Mutating a nanobody against a monooxygenase

Target, a monooxygenase (possibly a single domain of it): MSADQPGPASGGPATFVNSFTLRTSPEEFEDVFAHTARFMERQPGFLGYTLVRHLEKPHSYVNIARWSDVAAFRAAVGQTDFRPHAEALRAISTSSSNLYLERHSAIGEAR

Starting nanobody, numbered sequentially rather than by an antibody scheme: EVQLVESGGGLVKPGGSLRLSCAASGFTISDGLMAWFRQAPGKEREFVSAIPSDDWILYADSVKGRFTISRDNAKNSLYLQMNSLRAEDTAVYYCAADLNGGYFSDDGEFDVWGQGTLVTVSS

Predicted starting complex, target first:
Amino acid sequence: MSADQPGPASGGPATFVNSFTLRTSPEEFEDVFAHTARFMERQPGFLGYTLVRHLEKPHSYVNIARWSDVAAFRAAVGQTDFRPHAEALRAISTSSSNLYLERHSAIGEAR
Amino acid sequence: EVQLVESGGGLVKPGGSLRLSCAASGFTISDGLMAWFRQAPGKEREFVSAIPSDDWILYADSVKGRFTISRDNAKNSLYLQMNSLRAEDTAVYYCAADLNGGYFSDDGEFDVWGQGTLVTVSS
Repeated sequence: MSADQPGPASGGPATFVNSFTLRTSPEEFEDVFAHTARFMERQPGFLGYTLVRHLEKPHSYVNIARWSDVAAFRAAVGQTDFRPHAEALRAISTSSSNLYLERHSAIGEAR
Repeated sequence: EVQLVESGGGLVKPGGSLRLSCAASGFTISDGLMAWFRQAPGKEREFVSAIPSDDWILYADSVKGRFTISRDNAKNSLYLQMNSLRAEDTAVYYCAADLNGGYFSDDGEFDVWGQGTLVTVSS
């Protein structure tokens, strides 16, 4: 057993934000993304995602995904089985991603 | 030394066919993401088709049903069969490879590019 602990569990849930600029149609991108989402939904620590499209720029998308912690996210994207998903998305888009620690959140009760 | 060399471009009439080849050296094509891109005069380079390492084949909507990507591991070569060609298919076609496989692209570029082969579709 390693005496070295990873830094603190990073303070709980992590949010992954990935901004895409598409090389292909929105329809083609969303189909490919759905395959990746199905893979991610099975991974330990995956909490959920929301894929959004810019109101005025149809080739601009953002994925907002929540994970139980940074380690769970890193384990999922480090799997060999994730590589084809990463390759497919890279073929049809460029992206810029960041990983954030969740600080505050709330769920509204009113509709 | 990693290289990609395209061939098979030329002049063809609308409705015709061409087969593009891309010979790879310095790496094994089955180990990475292989793709075809094209660039028409005055336009940005656009995605045509890709074959990831697990053979999850991808096509742009504009070429589906007309183009077929394939690879021959014994010859370490990538192919693009182009049928039912149209004037809008006129472009320089590039073979590209991404060998690092990372989800987090540092610069959004493929690692290796060929010099391109010109396809002209003209009546």

All structures and binding outcomes here are computed predictions, not laboratory measurements.

Q: Round 1 makes F104M in the starting design. Binder F104, in CDR3, rests against target F16, F73 and V77. Does the mutation improve predicted binding?

A: No, it's roughly neutral, and the start remains the running best. M104 keeps only target F16, and binder Y103 loses target A86. An aromatic ring at 104 seems dispensable.

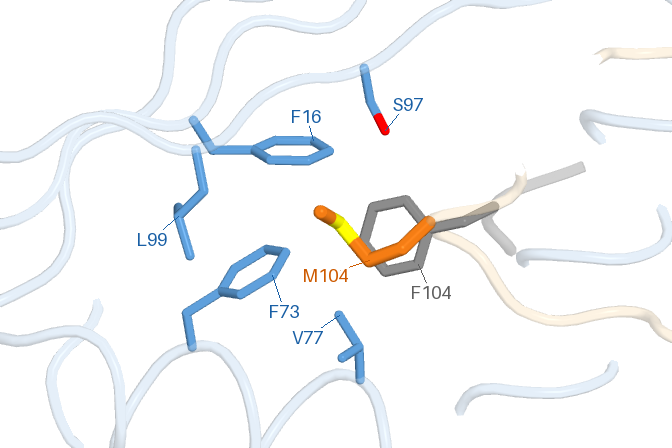
F104M near target F16, F73 and V77, with the old side chain gray, the new one orange and target residues blue. Throughout, dashed lines are the polar contacts of just the one model drawn; a bond that most other predictions lack is treated as absent in the text.

Q: Round 2 makes L33Y/G101I. Binder L33, in CDR1, lies against the target helix at E87 and A91, while CDR3's G101 grazes target R83 and A86. Does the pair damage predicted binding?

A: It does, severely, and is dropped. No reliable pose emerges. Either larger side chain could crowd the helix.

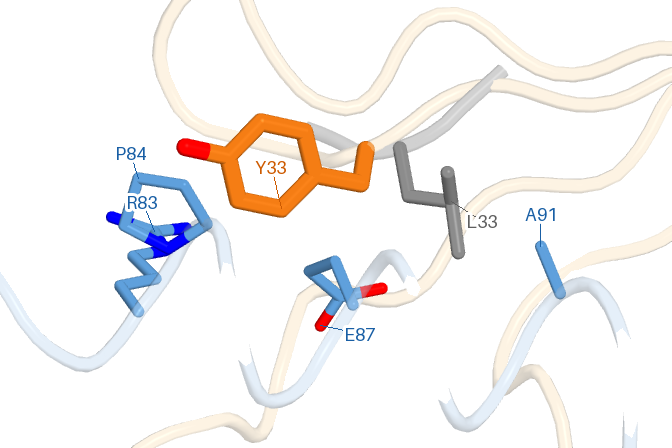
L33Y beside target R83, P84, E87 and A91.

Q: Round 3 makes L33R alone, replacing the same leucine over target E87 and A91. Does it improve complementarity?

A: No, predicted binding worsens greatly, with no dependable pose. Arginine could in principle pair with target E87, but its length and charge probably suit this spot poorly.

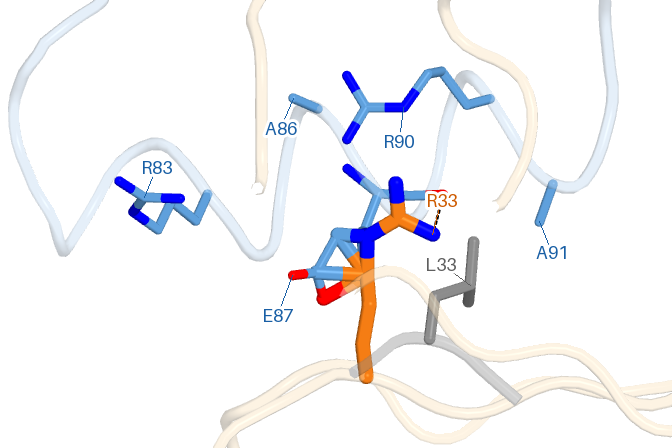
L33R among target R83, E87, R90 and A91.

Q: Round 4 sets an isomer of leucine against target E87 and A91. Does L33I make a better binder?

A: No, a far worse one is predicted, and its placement is uncertain. Isoleucine is similarly hydrophobic but branches nearer the backbone, so shape appears to matter.

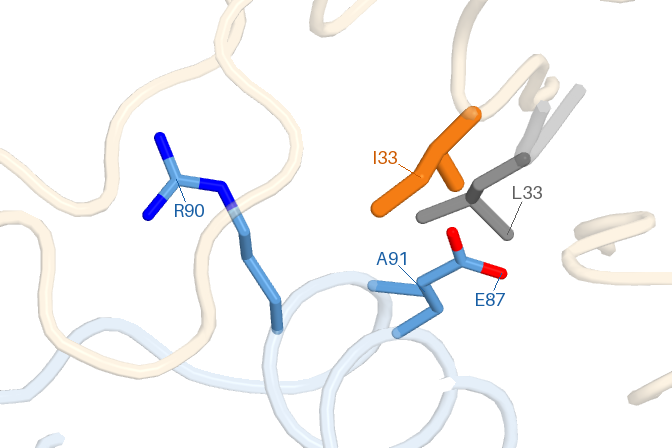
L33I facing target E87, R90 and A91.

Q: Round 5 makes S105W in CDR3, where the serine only brushes target R90. Would this variant be a stronger or a weaker candidate?

A: Weaker, the prediction suggests, and no pose is trustworthy. Tryptophan may be too bulky for this part of the loop.

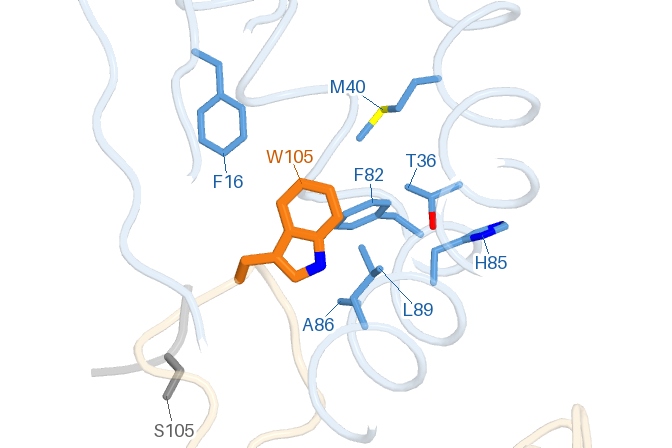
S105W laid onto the earlier design's pose, near target F16, F82, H85, A86 and L89.

Q: Round 6 makes F110N in CDR3, where the phenylalanine covers target A91. Does it improve predicted binding?

A: No, it makes binding worse and leaves the pose unresolved. A small polar amide is probably a poor partner for alanine's methyl group.

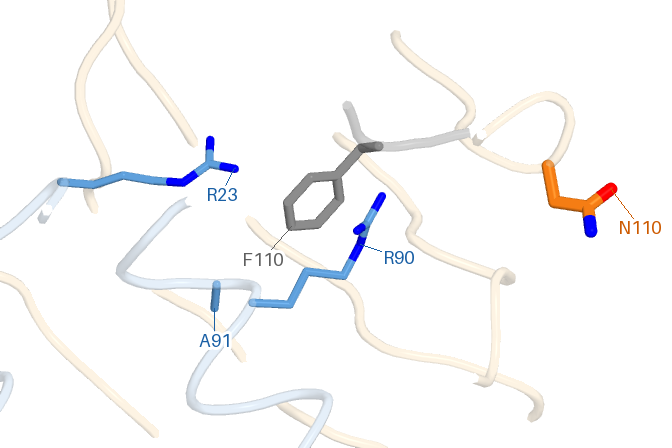
F110N laid onto the earlier design's pose, with target R23, R90 and A91.

Q: Round 7 makes S53Y/Y59V in CDR2. Binder S53 has backbone and side-chain hydrogen bonds to target E87, and binder Y59 skims target E28. Does the pair damage predicted binding?

A: It doesn't; binding is stable, and the running best stays. Y53 keeps the backbone bond and leans on target R83 and P84, perhaps offsetting the lost side-chain bond. V59 still skims E28. Binder Y103 gains target R83 but loses F16 and its bond to N18.

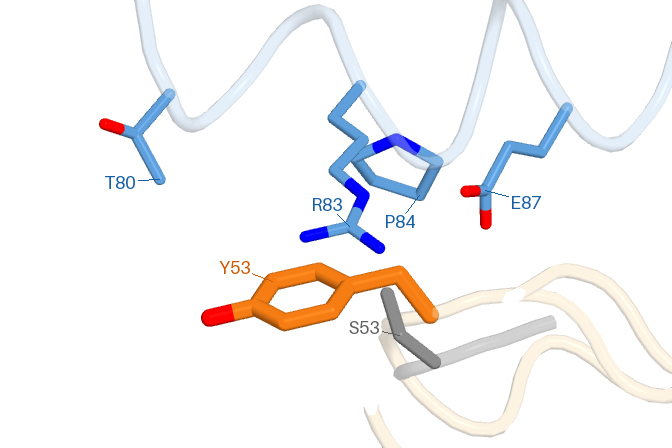
S53Y beside target R83, P84 and E87.

Q: Round 8 makes W56Y/F104Y. Binder W56, in CDR2, nestles among target V32, H35, H85 and A88, and binder F104 meets target F16, F73 and V77. Does the pair improve complementarity?

A: No, predicted binding worsens, without a reliable pose. A hydroxyl at 104 may sit badly among nonpolar residues, but neither mutation is tested alone.

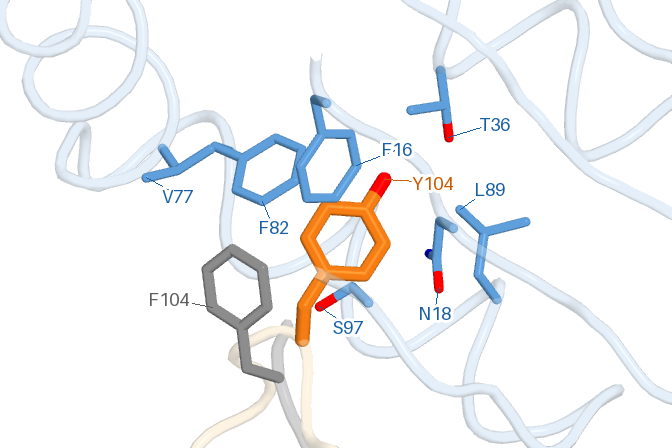
F104Y among target F16, N18, V77 and F82.

Q: Round 9 removes the hydroxyl from binder Y59, which hardly reaches target E28. Does Y59F make a better binder?

A: No, it's predicted to be no different and is not kept. F59 makes the same glancing contact, so the hydroxyl seems to contribute little.

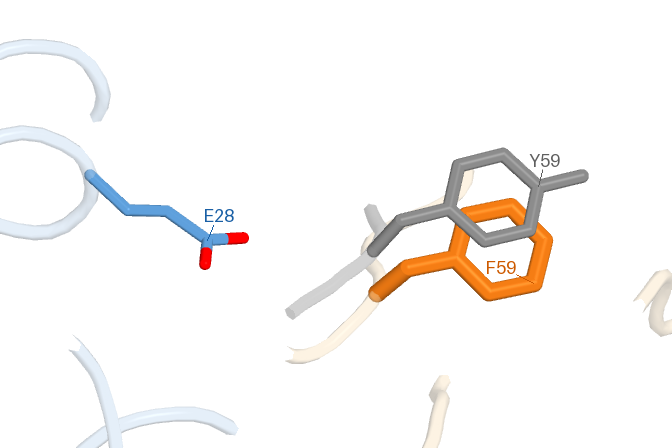
Y59F next to target E28.

Q: Round 10 makes L33M, at the leucine resting on target E87 and A91. Would this variant be a stronger or a weaker candidate?

A: Weaker in the prediction, with an uncertain pose, though the loss is milder than with arginine or isoleucine. Flexible methionine may partly imitate leucine's shape. The start is still the running best.

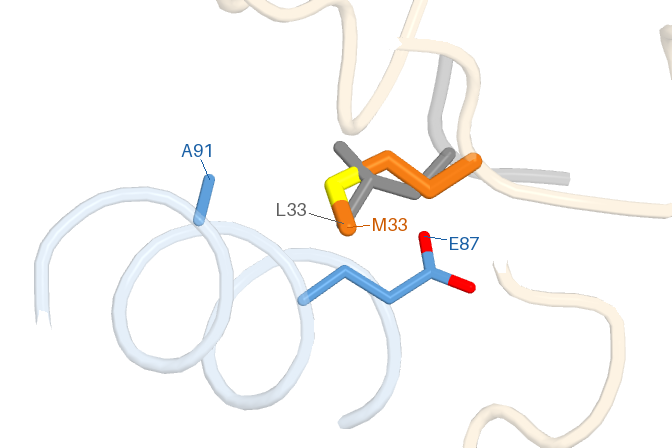
L33M against target E87 and A91.

Q: Round 11 makes W56R/N100K. Binder W56 contacts target V32, H35, H85 and A88, while CDR3's N100 has no consistent partner. Does the pair improve predicted binding?

A: Yes, and it becomes the running best. R56 retains only target H35, and K100 grazes target R90. Binder F47 gains target R23, and binder G101 gains a backbone hydrogen bond to R90. Binder Y103 loses target N18 and A86, and binder F104 loses target F73. These mixed changes don't clearly explain the gain or single out either mutation.

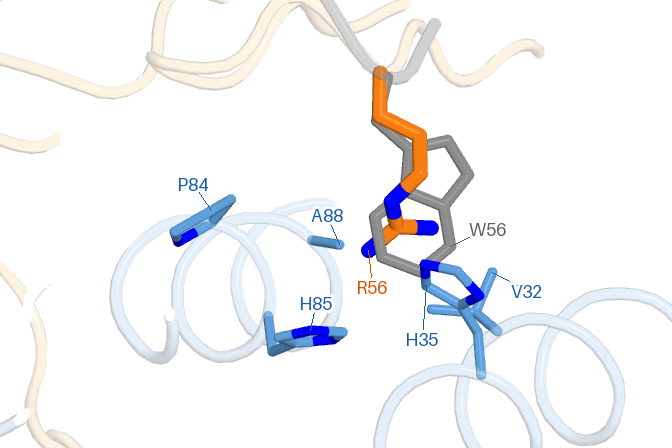
W56R among target V32, H35, H85 and A88.

Q: Round 12 makes L33D/G102N. Binder L33 sits on target E87 and A91, and CDR3's G102 lightly touches target V77, F82, R83 and A86. Does the pair damage predicted binding?

A: It does; binding suffers greatly, and no credible pose remains. Aspartate may repel target E87, and asparagine may not fit where glycine does.

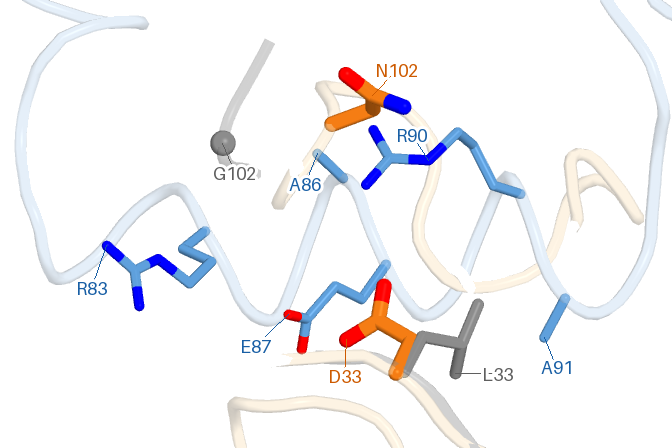
L33D/G102N laid onto the earlier design's pose, by target R83, A86, E87, R90 and A91.

Q: Round 13 makes G32H/D107H. Binder G32, in CDR1, just reaches target E87, and CDR3's D107 just reaches target S95. Does the pair improve complementarity?

A: No, predicted binding worsens, and both are dropped. Yet H107 meets target R90 and S95, hydrogen-bonding to S95 through backbone and side chain. Binder L58 gains target I92, binder Y103 regains target A86, and H32 brushes target R83 and E87. The contacts don't explain the loss; perhaps CDR1 needs glycine's flexibility.

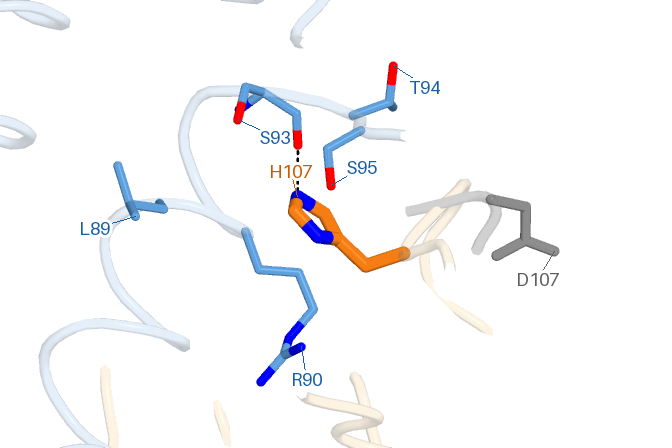
D107H near target R90, S93, T94 and S95.

Q: Round 14 changes CDR2's P52, which presses on target E87. Does P52T make a better binder?

A: Yes, it is predicted to, and it joins the running best. T52 touches target A88 as well as E87, although binder G101 loses its bond to target R90. Threonine may let the loop settle more snugly along the helix.

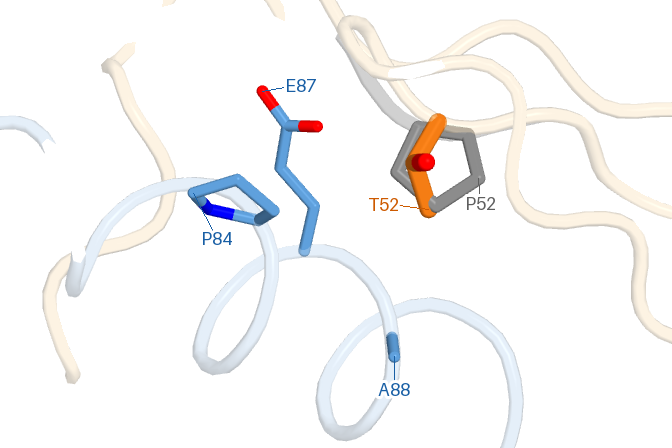
P52T beside target P84, E87 and A88.

Q: Round 15 makes S53G, at the serine whose backbone and side chain both hydrogen-bond to target E87. Would this variant be a stronger or a weaker candidate?

A: Weaker, according to the prediction, so serine stays. G53 keeps only the backbone bond, and target V77 passes from binder Y103 to F104. Unlike tyrosine in round 7, glycine offers no packing in exchange for the lost bond, which may explain the difference.

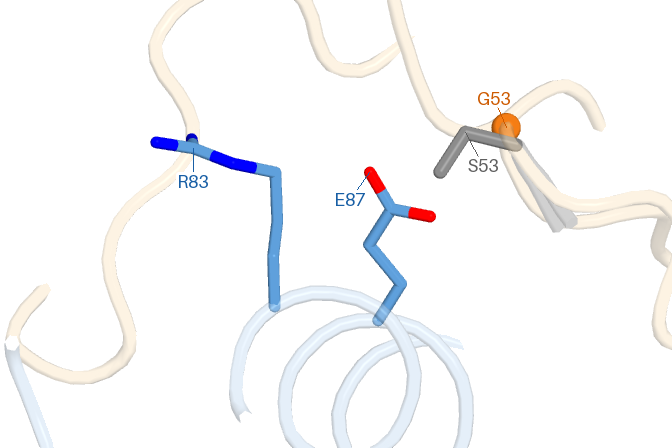
S53G with target R83 and E87.

Q: Round 16 makes S53K/D106H. Binder S53 bonds to target E87, and CDR3's D106 lies against target S96. Does the pair improve predicted binding?

A: No, it makes binding far worse, with no settled pose. The mutations may disturb the hold on helix and strand together, but their effects can't be separated.

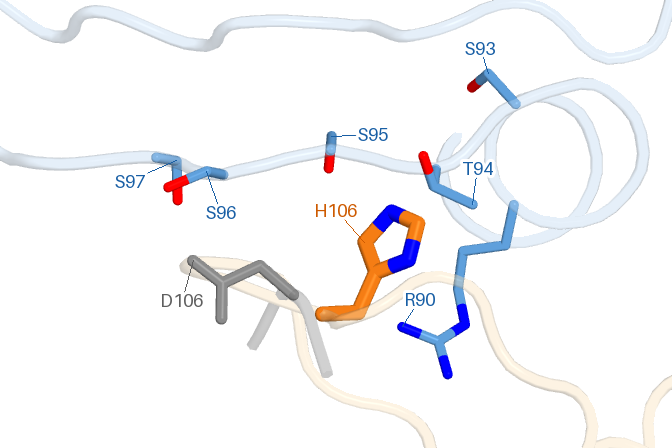
D106H near target R90, S95, S96 and S97.

Q: Round 17 makes D55G/D107W. In the running best, neither aspartate, in CDR2 and CDR3 respectively, steadily touches the target. Does the pair damage predicted binding?

A: It doesn't; binding improves, and both mutations are carried forward. W107 lies against target R90 and T94, hydrogen-bonds to the backbone of target S93 and pairs backbones with target S95. Binder S105 likewise pairs with target S97, while binder D31 and G101 regain backbone bonds to target R83 and R90, respectively. G55 still has no steady contact. Tryptophan plausibly anchors CDR3 along the strand, though D55G may also contribute.

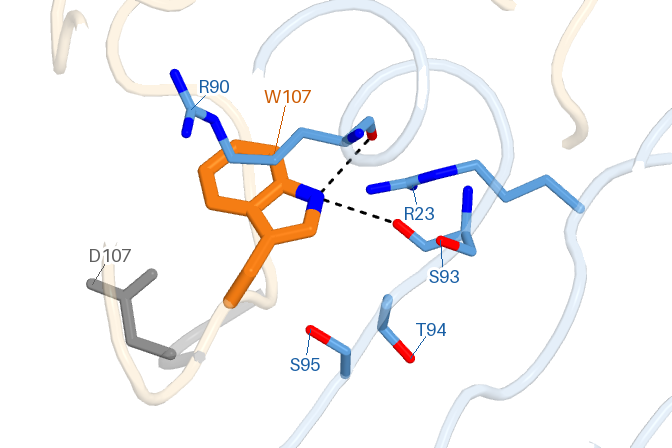
D107W beside target R90, S93, T94 and S95.

Q: Round 18 makes Y59F/W107L. Binder Y59 skims target E28, while binder W107 engages target R90, S93, T94 and S95. Does the pair improve complementarity?

A: No, predicted binding worsens, and the running best stands. F59 still skims E28, but L107 keeps only the backbone pairing with S95. Binder G102 loses its bond to target R90, binder Y103 loses target F16 and F73, and binder F104 gains target F16 and F82. Since Y59F alone is neutral in round 9, losing the indole is the likelier cause.

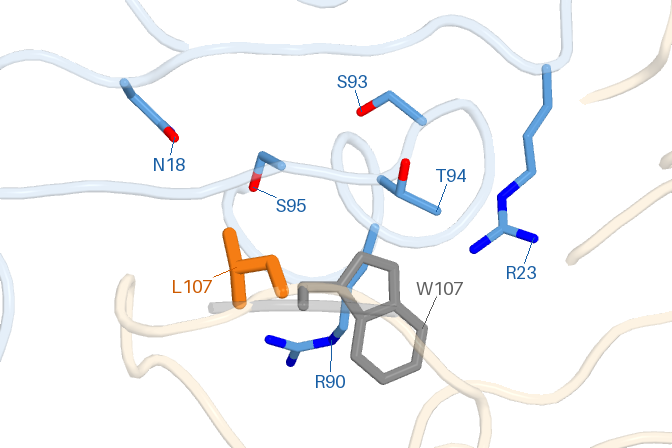
W107L near target R90, S93, T94 and S95.

The overall best is the round 17 design, P52T/D55G/W56R/N100K/D107W. It is predicted to bind far better than the start, with a confidently modelled interface.

Its sequence: EVQLVESGGGLVKPGGSLRLSCAASGFTISDGLMAWFRQAPGKEREFVSAITSDGRILYADSVKGRFTISRDNAKNSLYLQMNSLRAEDTAVYYCAADLKGGYFSDWGEFDVWGQGTLVTVSS

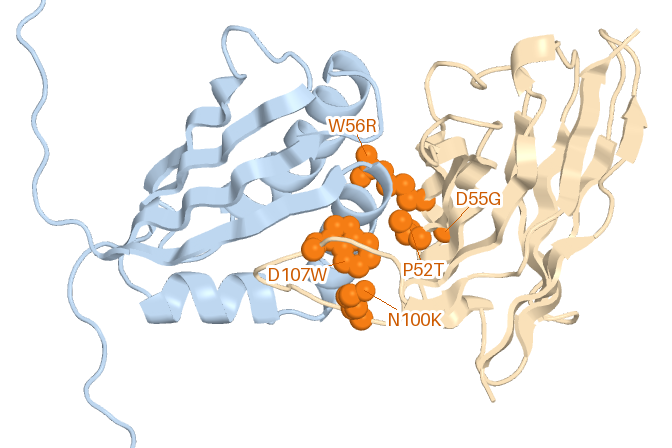
The whole final complex, with the target pale blue, the binder pale orange and side chains that differ from the start as orange spheres.

The predictions favor a binder that holds both the target helix around R83 to I92 and the strand from S93 to S97. On the helix, binder position 33 wants leucine, whose shape appears to fit target E87, R90 and A91. Threonine is favored over proline at binder 52, and phenylalanine over asparagine at 110. Binder 53 suits a serine bonded to target E87, although tyrosine is tolerated alongside Y59V. Binder D98 forms a salt bridge with target R90, and framework F37 and F47 meet target R23, but these positions are untested.

Along the strand, the predictions favor backbone pairing through binder 105 and 107, with tryptophan at 107 supplying both packing and a hydrogen bond. Nearby, the binder's aromatic Y103 covers target F16, F73, V77 and F82. Binder R56 and K100 are favored as a pair, while 59 accepts phenylalanine and 104 accepts methionine.

The predictions argue against replacing binder L33, even conservatively, or placing glycine at 53, tryptophan at 105 or, probably, leucine at 107. They also disfavor W56Y/F104Y, S53K/D106H and the pairs that enlarge binder G32, G101 or G102, although the cost of each mutation within those pairs is unknown.